Our target is a phage DNA-binding protein. The site we care about is mostly helical, and it mixes greasy side chains with charged ones. The binder is a nanobody.

Target sequence: MNNLINKINHWADSRGLKQADPKIQWMRITEEVGEIRDVLLKPTKFTEPQAALKDAIGDTLVTIIVLVHQLDLDVTECLSVAYEEIKNRKGKMVNGTFVKEEDLKTRESANSSHNSASAIIGD

Starting nanobody: EVQLVESGGGLVQPGRSLTLSCAASGFTIDKYLMGWYRQAPGKQRELVAAILRRLTVSADSVKGRFTISRDNAKNSIYLQMNSLRPEDTALYYCAADGKSYDDAYWGQGTQVTVSS

This is the structural model for those sequences.
């Protein structure tokens, strides 16, 4: 992971991407996320949906790594901050939706078995 | 032949409005990240506003005053500049940036001068 992040940062430097405006890079990230959604929701429009998904996820990660580099942040540190926040979060999956422990007090969340599961990723 | 041609610049009084246009030829703009940049004398070029599909961003210094828009049928983008200030005086450039990071196209620029 760290070796590939370093290669991506060096590649970005060679193209002057580090000095580009981070707002532009954020817009690129939204496009790549949209491609993930397109593959998941419309797989029949792709000759090789699994390959297209792998490519879209990879492109999304690269565009995020470049943004982190533009902001003079560290990818591993950003991930560590996020993981420290979630690693002790309490709750469980109820009918395909993650429910925080504080919300499990109500019996209605346990009785939501007739609701559609949130198995569809995206909107 | 790829070209971006800006127009609509000029001399205006503070508080007035201008609309800049950028007509693209040699490619279709609908999949490109399109943007307006400006460079004042002695300063570095800075982003003013950009558009990608339906998403827009703008610099904090122009937020609420400038609006970027796109007309795919005319293969053009626009910058509506309201409540102009002397510090908006600059050479304004249109730019197109592709998905691959490889190609950026720039226009020649159009001068906007805001002076009383």
């Amino acid at each position: 992971m760290n070796n590939l992040i370093n290669k991506i940062n060096h590649w970005a430097d060679s193209r002057g991407l580090k000095q580009a405006d981070p707002k532009i890079q954020w817009m690129r990230i939204t496009e790549e996320v949209g491609e993930i959604r397109d593959v998941l929701l419309k797989p029949t429009k792709f000759t090789e949906p699994q390959a297209a998904l792998k490519d879209a996820i990879g492109d999304t990660l690269v565009t995020i790594i470049v943004l982190v580099h533009q902001l003079d942040l560290d990818v591993t540190e950003c991930l560590s901050v996020a993981y420290e926040e979630i690693k002790n979060r309490k709750g469980k999956m109820v009918n395909g939706t993650f429910v925080k422990e504080e919300d499990l007090k109500t019996r209605e969340s346990a009785n939501s078995s007739h609701n559609s599961a949130s198995a569809i990723i995206g909107d | 032949e790829v070209q971006l041609v800006e127009s609509g610049g000029g001399l205006v009084q503070p508080g007035r409005s201008l609309t800049l246009s950028c007509a693209a030829s040699g490619f279709t703009i609908d999949k490109y990240l399109m943007g307006w940049y400006r460079q004042a004398p002695g300063k570095q070029r800075e982003l003013v506003a950009a558009i990608l599909r339906r998403l827009t961003v703008s610099a904090d210094s122009v937020k609420g005053r400038f609006t970027i828009s796109r007309d795919n049928a005319k293969n053009s983008i626009y910058l509506q500049m309201n409540s102009l200030r002397p510090e908006d005086t600059a050479l304004y450039y249109c730019a197109a940036d592709g998905k691959s990071y490889d190609d950026a196209y720039w226009g020649q620029g159009t001068q906007v001068t805001v002076s009383s």

Every structure and change in binding here comes from computation rather than experiment. Residues are numbered sequentially along each chain, without an antibody scheme.

At the outset, the binder's Leu33 in CDR1, Leu47 in the framework and several CDR2 residues cover the patch around target Ile24, Trp26 and Met27. In CDR3, Tyr101 lies against target Trp11, Leu17 and Arg28, and several salt bridges also link the chains. We compare each variant with the best design so far, which we call the reference.

## Position 55

We begin in CDR2 with Leu55 to Phe, and predicted affinity falls. The leucine rests against target Trp26 and Thr30. A rigid ring may fit less easily there, but this variant cannot be placed reliably on the target, so that is only a guess. We keep the starting design.

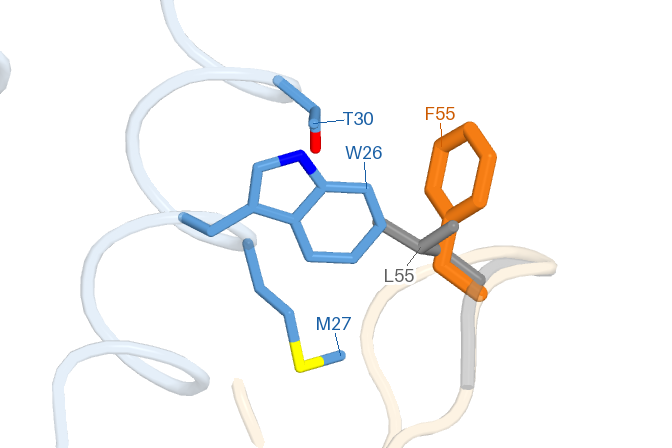
Leu55 to Phe beside target Trp26, Met27 and Thr30, with the old side chain gray, the new one orange and target residues blue. The close-ups each come from a single predicted structure, whose polar contacts are dashed; some don't hold up in repeat predictions, and the text doesn't count them.

## Position 98

Swapping Gly98 to Ser in CDR3 leaves predicted affinity about level. The glycine makes a backbone hydrogen bond to target Arg28, whereas the serine only grazes that residue. Losing the bond seems to cost little here, and the reference stays.

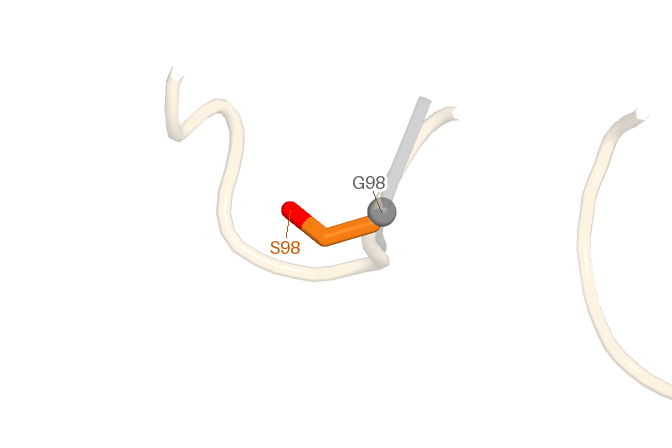
Gly98 to Ser, with no target residue near enough to draw.

## Positions 33 and 58

Now we pair Leu33 to Ile with Ser58 to Tyr, and predicted affinity rises. Isoleucine, equally greasy but branched nearer the backbone, keeps target Ile24 and Met27 and also reaches Arg28. Position 58 in CDR2 only brushes target Lys23 either way, and binder Ala50 loses touch with target Met27. We cannot divide the credit, and both swaps enter the reference.

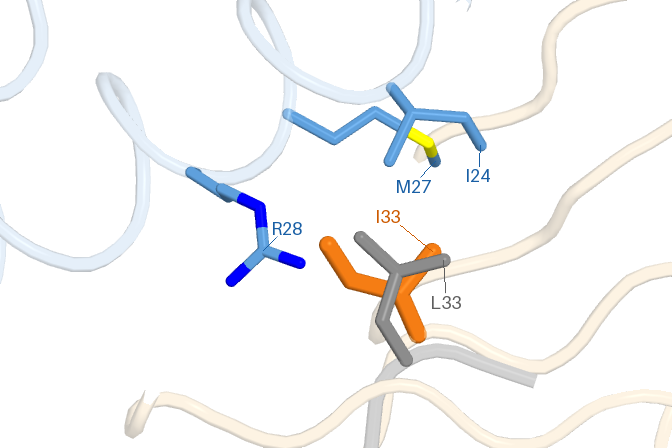
Leu33 to Ile with target Ile24, Met27 and Arg28.

## Positions 53, 55 and 57

With Arg53 to Glu, Leu55 to Phe and Val57 to Ile, all in CDR2, predicted affinity falls. The arginine's salt bridge to target Glu31 gives way to two neighboring negative charges. Phe55 touches target Trp26 but misses Thr30, while Ile57 keeps the valine's partners. Repulsion is a plausible cause, though the phenylalanine was already unfavorable alone. We keep none of them.

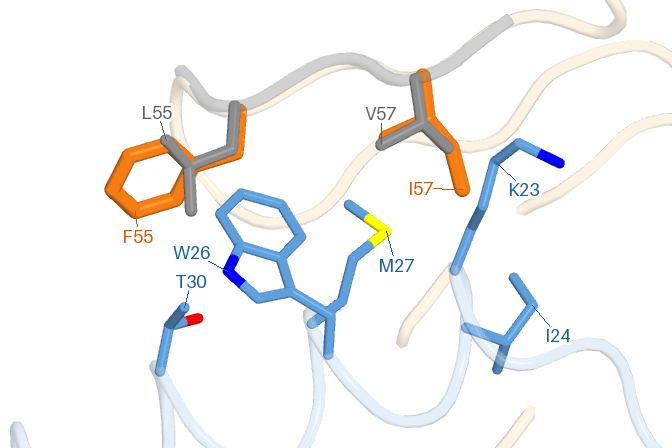
Val57 to Ile and Leu55 to Phe along target Lys23, Ile24, Trp26, Met27 and Thr30.

## Positions 97, 98 and 100

In CDR3, Asp97 to Ile, Gly98 to Ser and Ser100 to His together make predicted affinity rise. Position 97 trades a salt bridge with target Arg28 for packing against Ile24. Ser98 retains the backbone hydrogen bond to that arginine, while position 100, which skimmed it, now has no lasting contact. Binder Ala50 regains target Met27, and binder Ile33 loses Arg28.

Covering a hydrophobic surface may be worth more than the charge pair, although no variant isolates that swap. All three go forward.

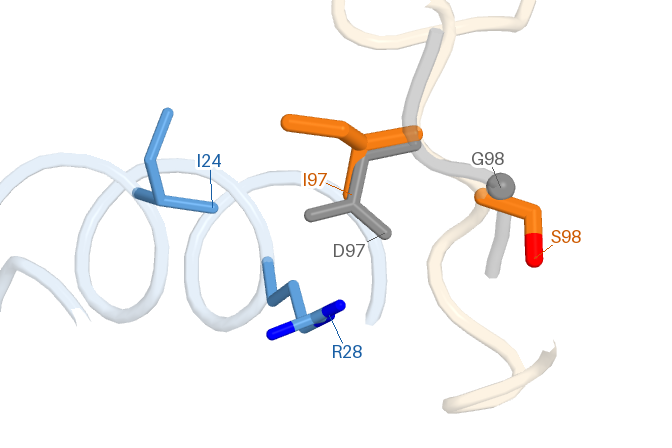
Asp97 to Ile and Gly98 to Ser with target Ile24 and Arg28.

## Positions 59, 99 and 101

Next come Ala59 to Asp, Lys99 to Arg and Tyr101 to Ser, and predicted affinity falls. The tyrosine packs against target Trp11, Leu17 and Arg28 and hydrogen-bonds to Gln25 and Thr63; the small serine offers just a backbone bond to Arg28. Arg99 pairs with target Glu31 in place of Glu32 and Glu35, and position 59 stays clear of the target. New contacts from binder His100 and Asp102 apparently cannot compensate, and the reference holds.

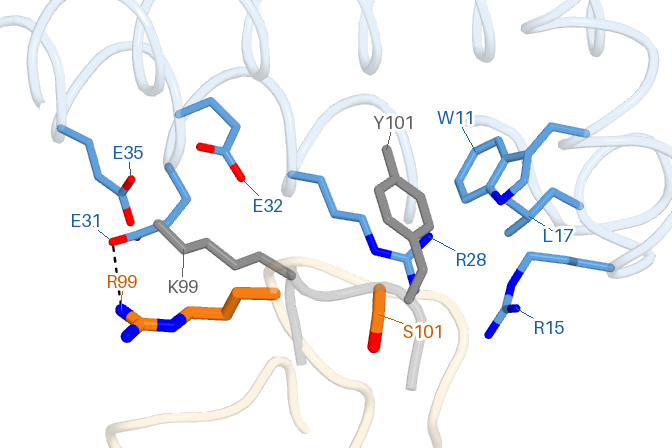
Tyr101 to Ser and Lys99 to Arg among target Trp11, Arg15, Leu17, Arg28, Glu31, Glu32 and Glu35.

## Positions 55 and 58

When we combine Leu55 to Val with Tyr58 to Thr, predicted affinity falls. The shorter valine reaches target Trp26 but no longer Thr30, and threonine, like tyrosine, only skims target Lys23. Either swap could be responsible, and we drop both.

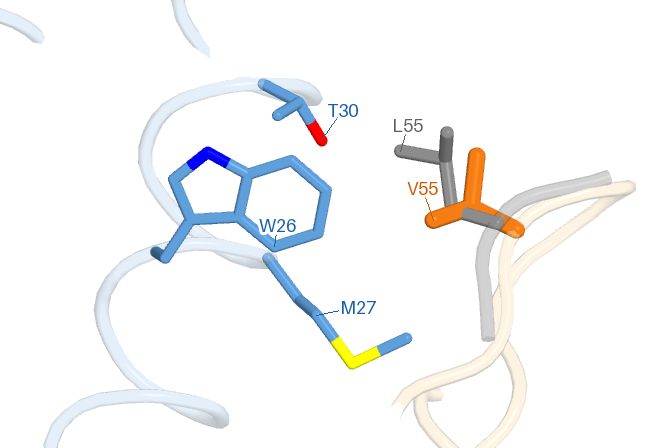
Leu55 to Val beside target Trp26, Met27 and Thr30.

## Positions 52 and 59

This variant carries Leu52 to Gly and Ala59 to Glu in CDR2, and predicted affinity falls sharply. Glycine removes a side chain that lay against target Met27, while Glu59 gains only a faint touch on target Lys23. Binder Ile33 and Leu47 lose target Ile24 and Asp21 respectively, although Ile33 and Arg53 find other contacts. Lost packing and a looser backbone could explain it. Neither swap is kept.

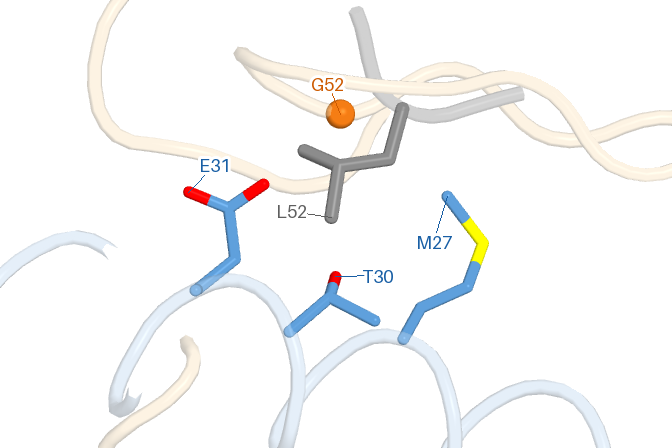
Leu52 to Gly with target Met27, Thr30 and Glu31.

## Position 98

With Ser98 to Leu alone, predicted affinity falls. The backbone hydrogen bond to target Arg28 survives, but binder Arg53 loses its salt bridge to target Glu31. The extra bulk may therefore act indirectly, by shifting how the loops sit. Serine stays.

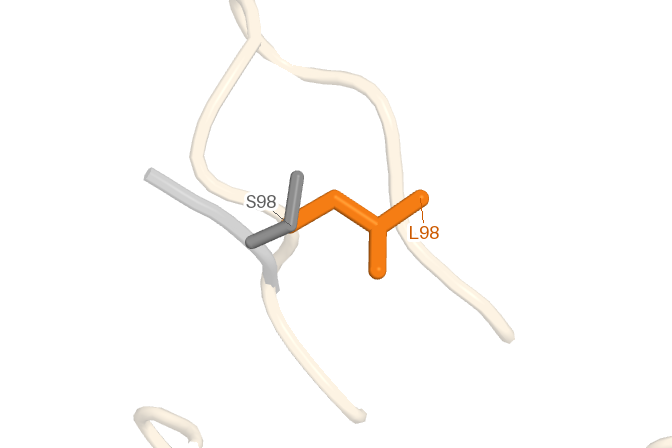
Ser98 to Leu, with no target residue within drawing range.

## Positions 33 and 99

Take Ile33 to Tyr together with Lys99 to Arg: predicted affinity falls. The tyrosine meets target Met27 and Arg28 but leaves Ile24, and binder Ala50 and Leu52 both lose Met27, as though the ring crowds its neighbors. Arg99 bridges to target Glu31 instead of Glu32 and Glu35 and adds a backbone bond to Arg28. We keep the reference.

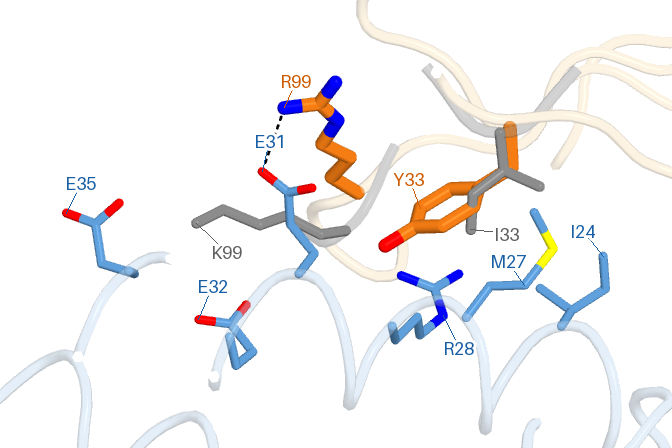
Ile33 to Tyr and Lys99 to Arg with target Ile24, Met27, Arg28, Glu31, Glu32 and Glu35.

## Positions 33 and 58

For Ile33 to His with Tyr58 to Phe, predicted affinity falls steeply. A polar ring may be a poor substitute for isoleucine against target Ile24 and Met27, while position 58, which only grazed target Lys23, loses a hydroxyl. Without a trustworthy model of this complex we cannot trace the cause. Both swaps are set aside.

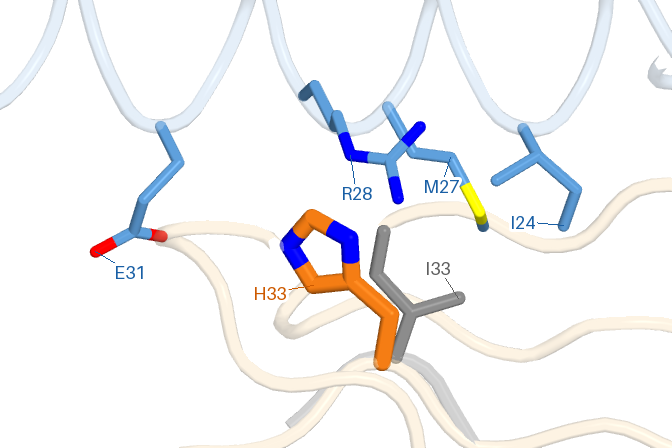
Ile33 to His, overlaid on the reference pose, with target Ile24, Met27, Arg28 and Glu31.

## Position 103

We swap Asp103 to Gly in CDR3, and predicted affinity rises. Neither residue holds a steady contact with the target, but nearby, binder Lys99 gains a salt bridge to target Glu31 and loses one to Glu35. Removing a negative charge or freeing the backbone may help the loop settle; the contacts alone do not explain the gain. This becomes the reference.

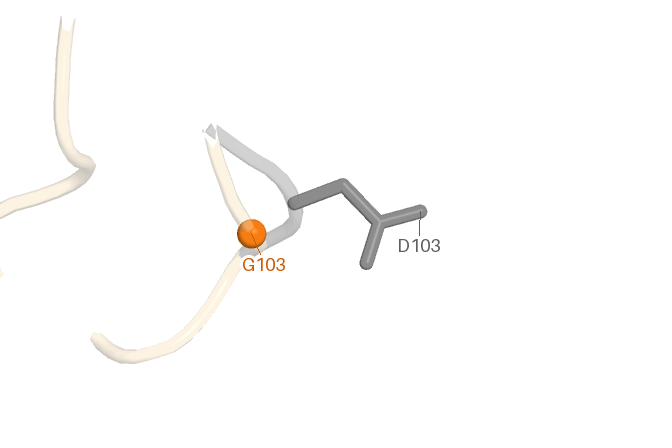
Asp103 to Gly, with no target residue close enough to show.

## Positions 33, 53 and 57

With Ile33 to Thr, Arg53 to Trp and Val57 to Leu, predicted affinity falls a long way. In the reference, Ile33 covers target Ile24 and Met27, Arg53 pairs with target Glu31, and Val57 sits against target Lys23, Trp26 and Met27. The swaps alter polarity, charge and shape at once, and no dependable pose emerges to tell them apart. We discard them.

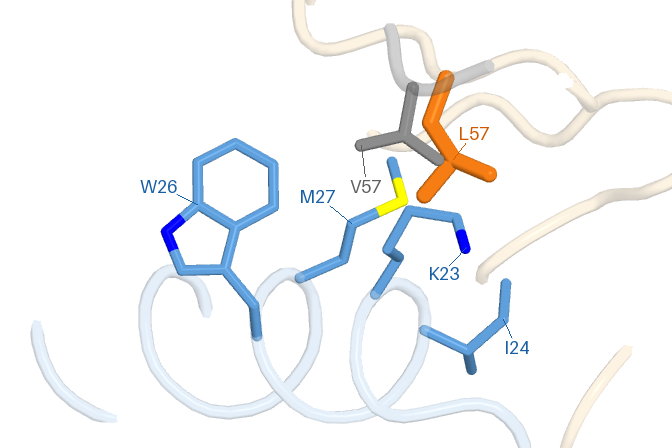
Val57 to Leu with target Lys23, Ile24, Trp26 and Met27.

## Positions 98 and 101

Here we have Ser98 to Asp and Tyr101 to Asp, and predicted affinity falls. Both aspartates make backbone hydrogen bonds to target Arg28, but the tyrosine's packing and its bonds to target Gln25 and Thr63 vanish. Binder Asp102 now leans on target Arg15 and Leu17, probably a poor replacement for the ring. The reference is unchanged.

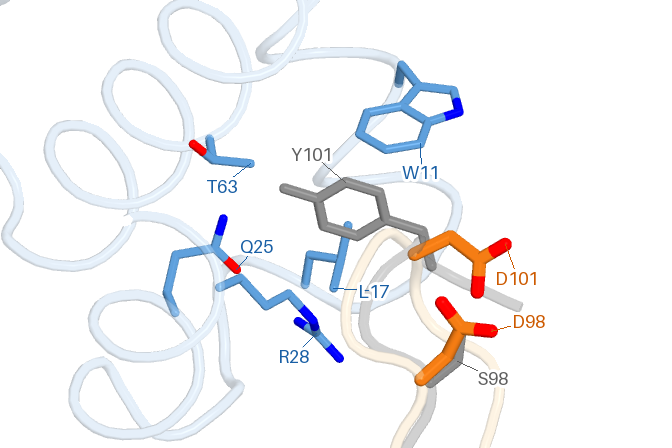
Tyr101 to Asp and Ser98 to Asp with target Trp11, Leu17, Gln25, Arg28 and Thr63.

## Position 101

After Tyr101 to His, predicted affinity holds about steady. Histidine still lies against target Trp11, Leu17 and Arg28 and hydrogen-bonds to Gln25, while the bond to Thr63 becomes a packing contact. Set beside the serine and aspartate variants, this suggests that a flat ring with a polar group is what counts. We stay with tyrosine.

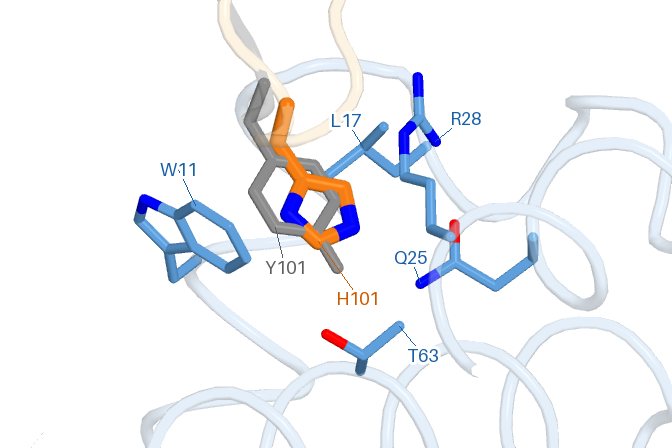
Tyr101 to His among target Trp11, Leu17, Gln25, Arg28 and Thr63.

## Positions 50 and 99

Pairing Ala50 to Leu with Lys99 to Gly makes predicted affinity fall sharply. Leu50 still touches target Met27, but binder Leu47 comes away from target Asp21 and Ile24, so the larger residue may prop the surfaces apart. Glycine also gives up the lysine's packing and salt bridge with target Glu31. Both could hurt, and neither goes forward.

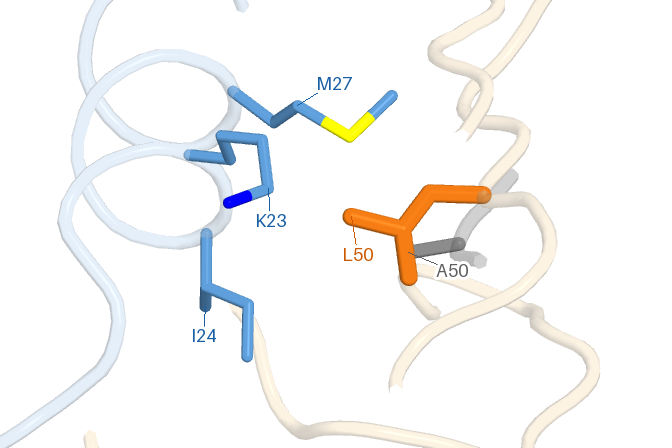
Ala50 to Leu with target Lys23, Ile24 and Met27.

## Positions 55 and 97

With Leu55 to Asn and Ile97 to Val, predicted affinity is essentially unchanged. Asparagine keeps target Trp26 but loses Thr30, and valine makes only glancing contact with target Ile24 and Arg28. So neither the Thr30 contact nor close packing from position 97 appears essential. The reference stands.

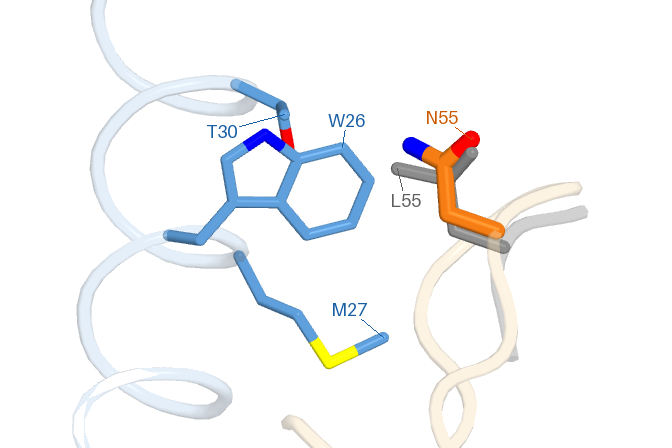
Leu55 to Asn beside target Trp26, Met27 and Thr30.

## Positions 58, 97 and 104

We combine Tyr58 to Ser, Ile97 to Asp and Ala104 to Leu, and predicted affinity falls steeply. Asp97 recovers its salt bridge to target Arg28 at the expense of Ile24. The backbone bond to Arg28 passes from binder Ser98 to Lys99, and binder Ala50 loses target Met27. Position 58 still skims target Lys23, and position 104 has no lasting contact either way. Two of these swaps undo parts of earlier gains, but we cannot single one out. None is kept.

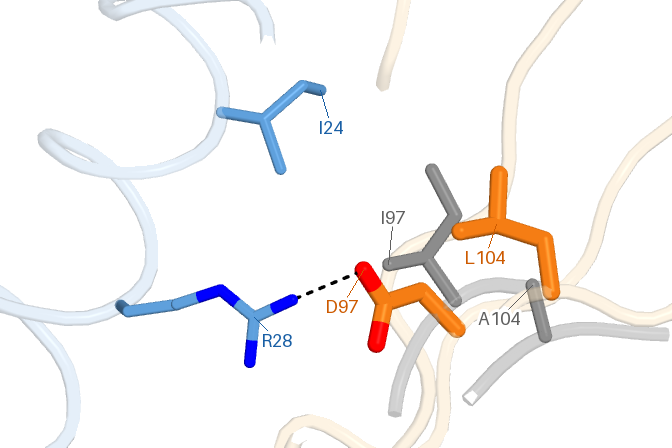
Ile97 to Asp and Ala104 to Leu with target Ile24 and Arg28.

## What this target wants

The best design carries Leu33 to Ile, Ser58 to Tyr, Asp97 to Ile, Gly98 to Ser, Ser100 to His and Asp103 to Gly. Its predicted affinity is far above that of the start, and its interface is modelled with moderate confidence.

Final sequence: EVQLVESGGGLVQPGRSLTLSCAASGFTIDKYIMGWYRQAPGKQRELVAAILRRLTVYADSVKGRFTISRDNAKNSIYLQMNSLRPEDTALYYCAAISKHYDGAYWGQGTQVTVSS

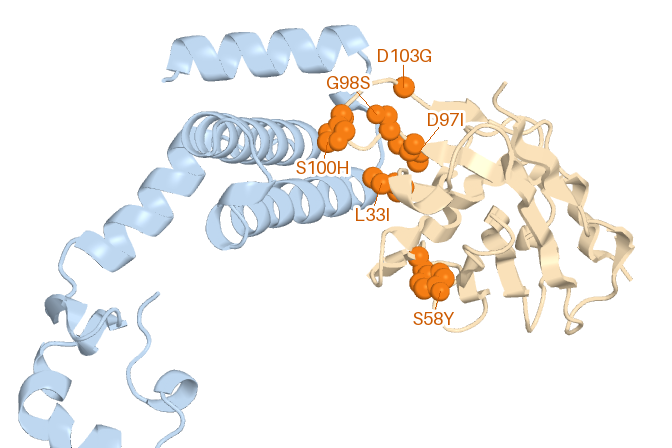
The whole final complex, with the target pale blue, the binder pale orange and side chains that differ from the start as orange spheres.

The predictions favor a well-fitted hydrophobic surface over target Ile24, Trp26 and Met27. The binder builds it from aliphatic side chains at 33, 47, 52, 55, 57 and 97, with a small alanine at 50 and some latitude at 55 and 97. They also favor a polar aromatic ring at binder 101, against target Trp11 and Leu17, and positive charges, Arg53 and Lys99, facing target Glu31. A small residue suits binder 98, and glycine is preferred to aspartate at 103. Binder Tyr58 accompanies the better designs, though its contacts do not show why.

The predictions argue against phenylalanine at binder 55 and leucine at 98. With less certainty, because the swaps come in groups, they also discourage rings at 33, bulk at 50, acids at 53 or 97, glycine at 52 or 99, and removing the ring at 101.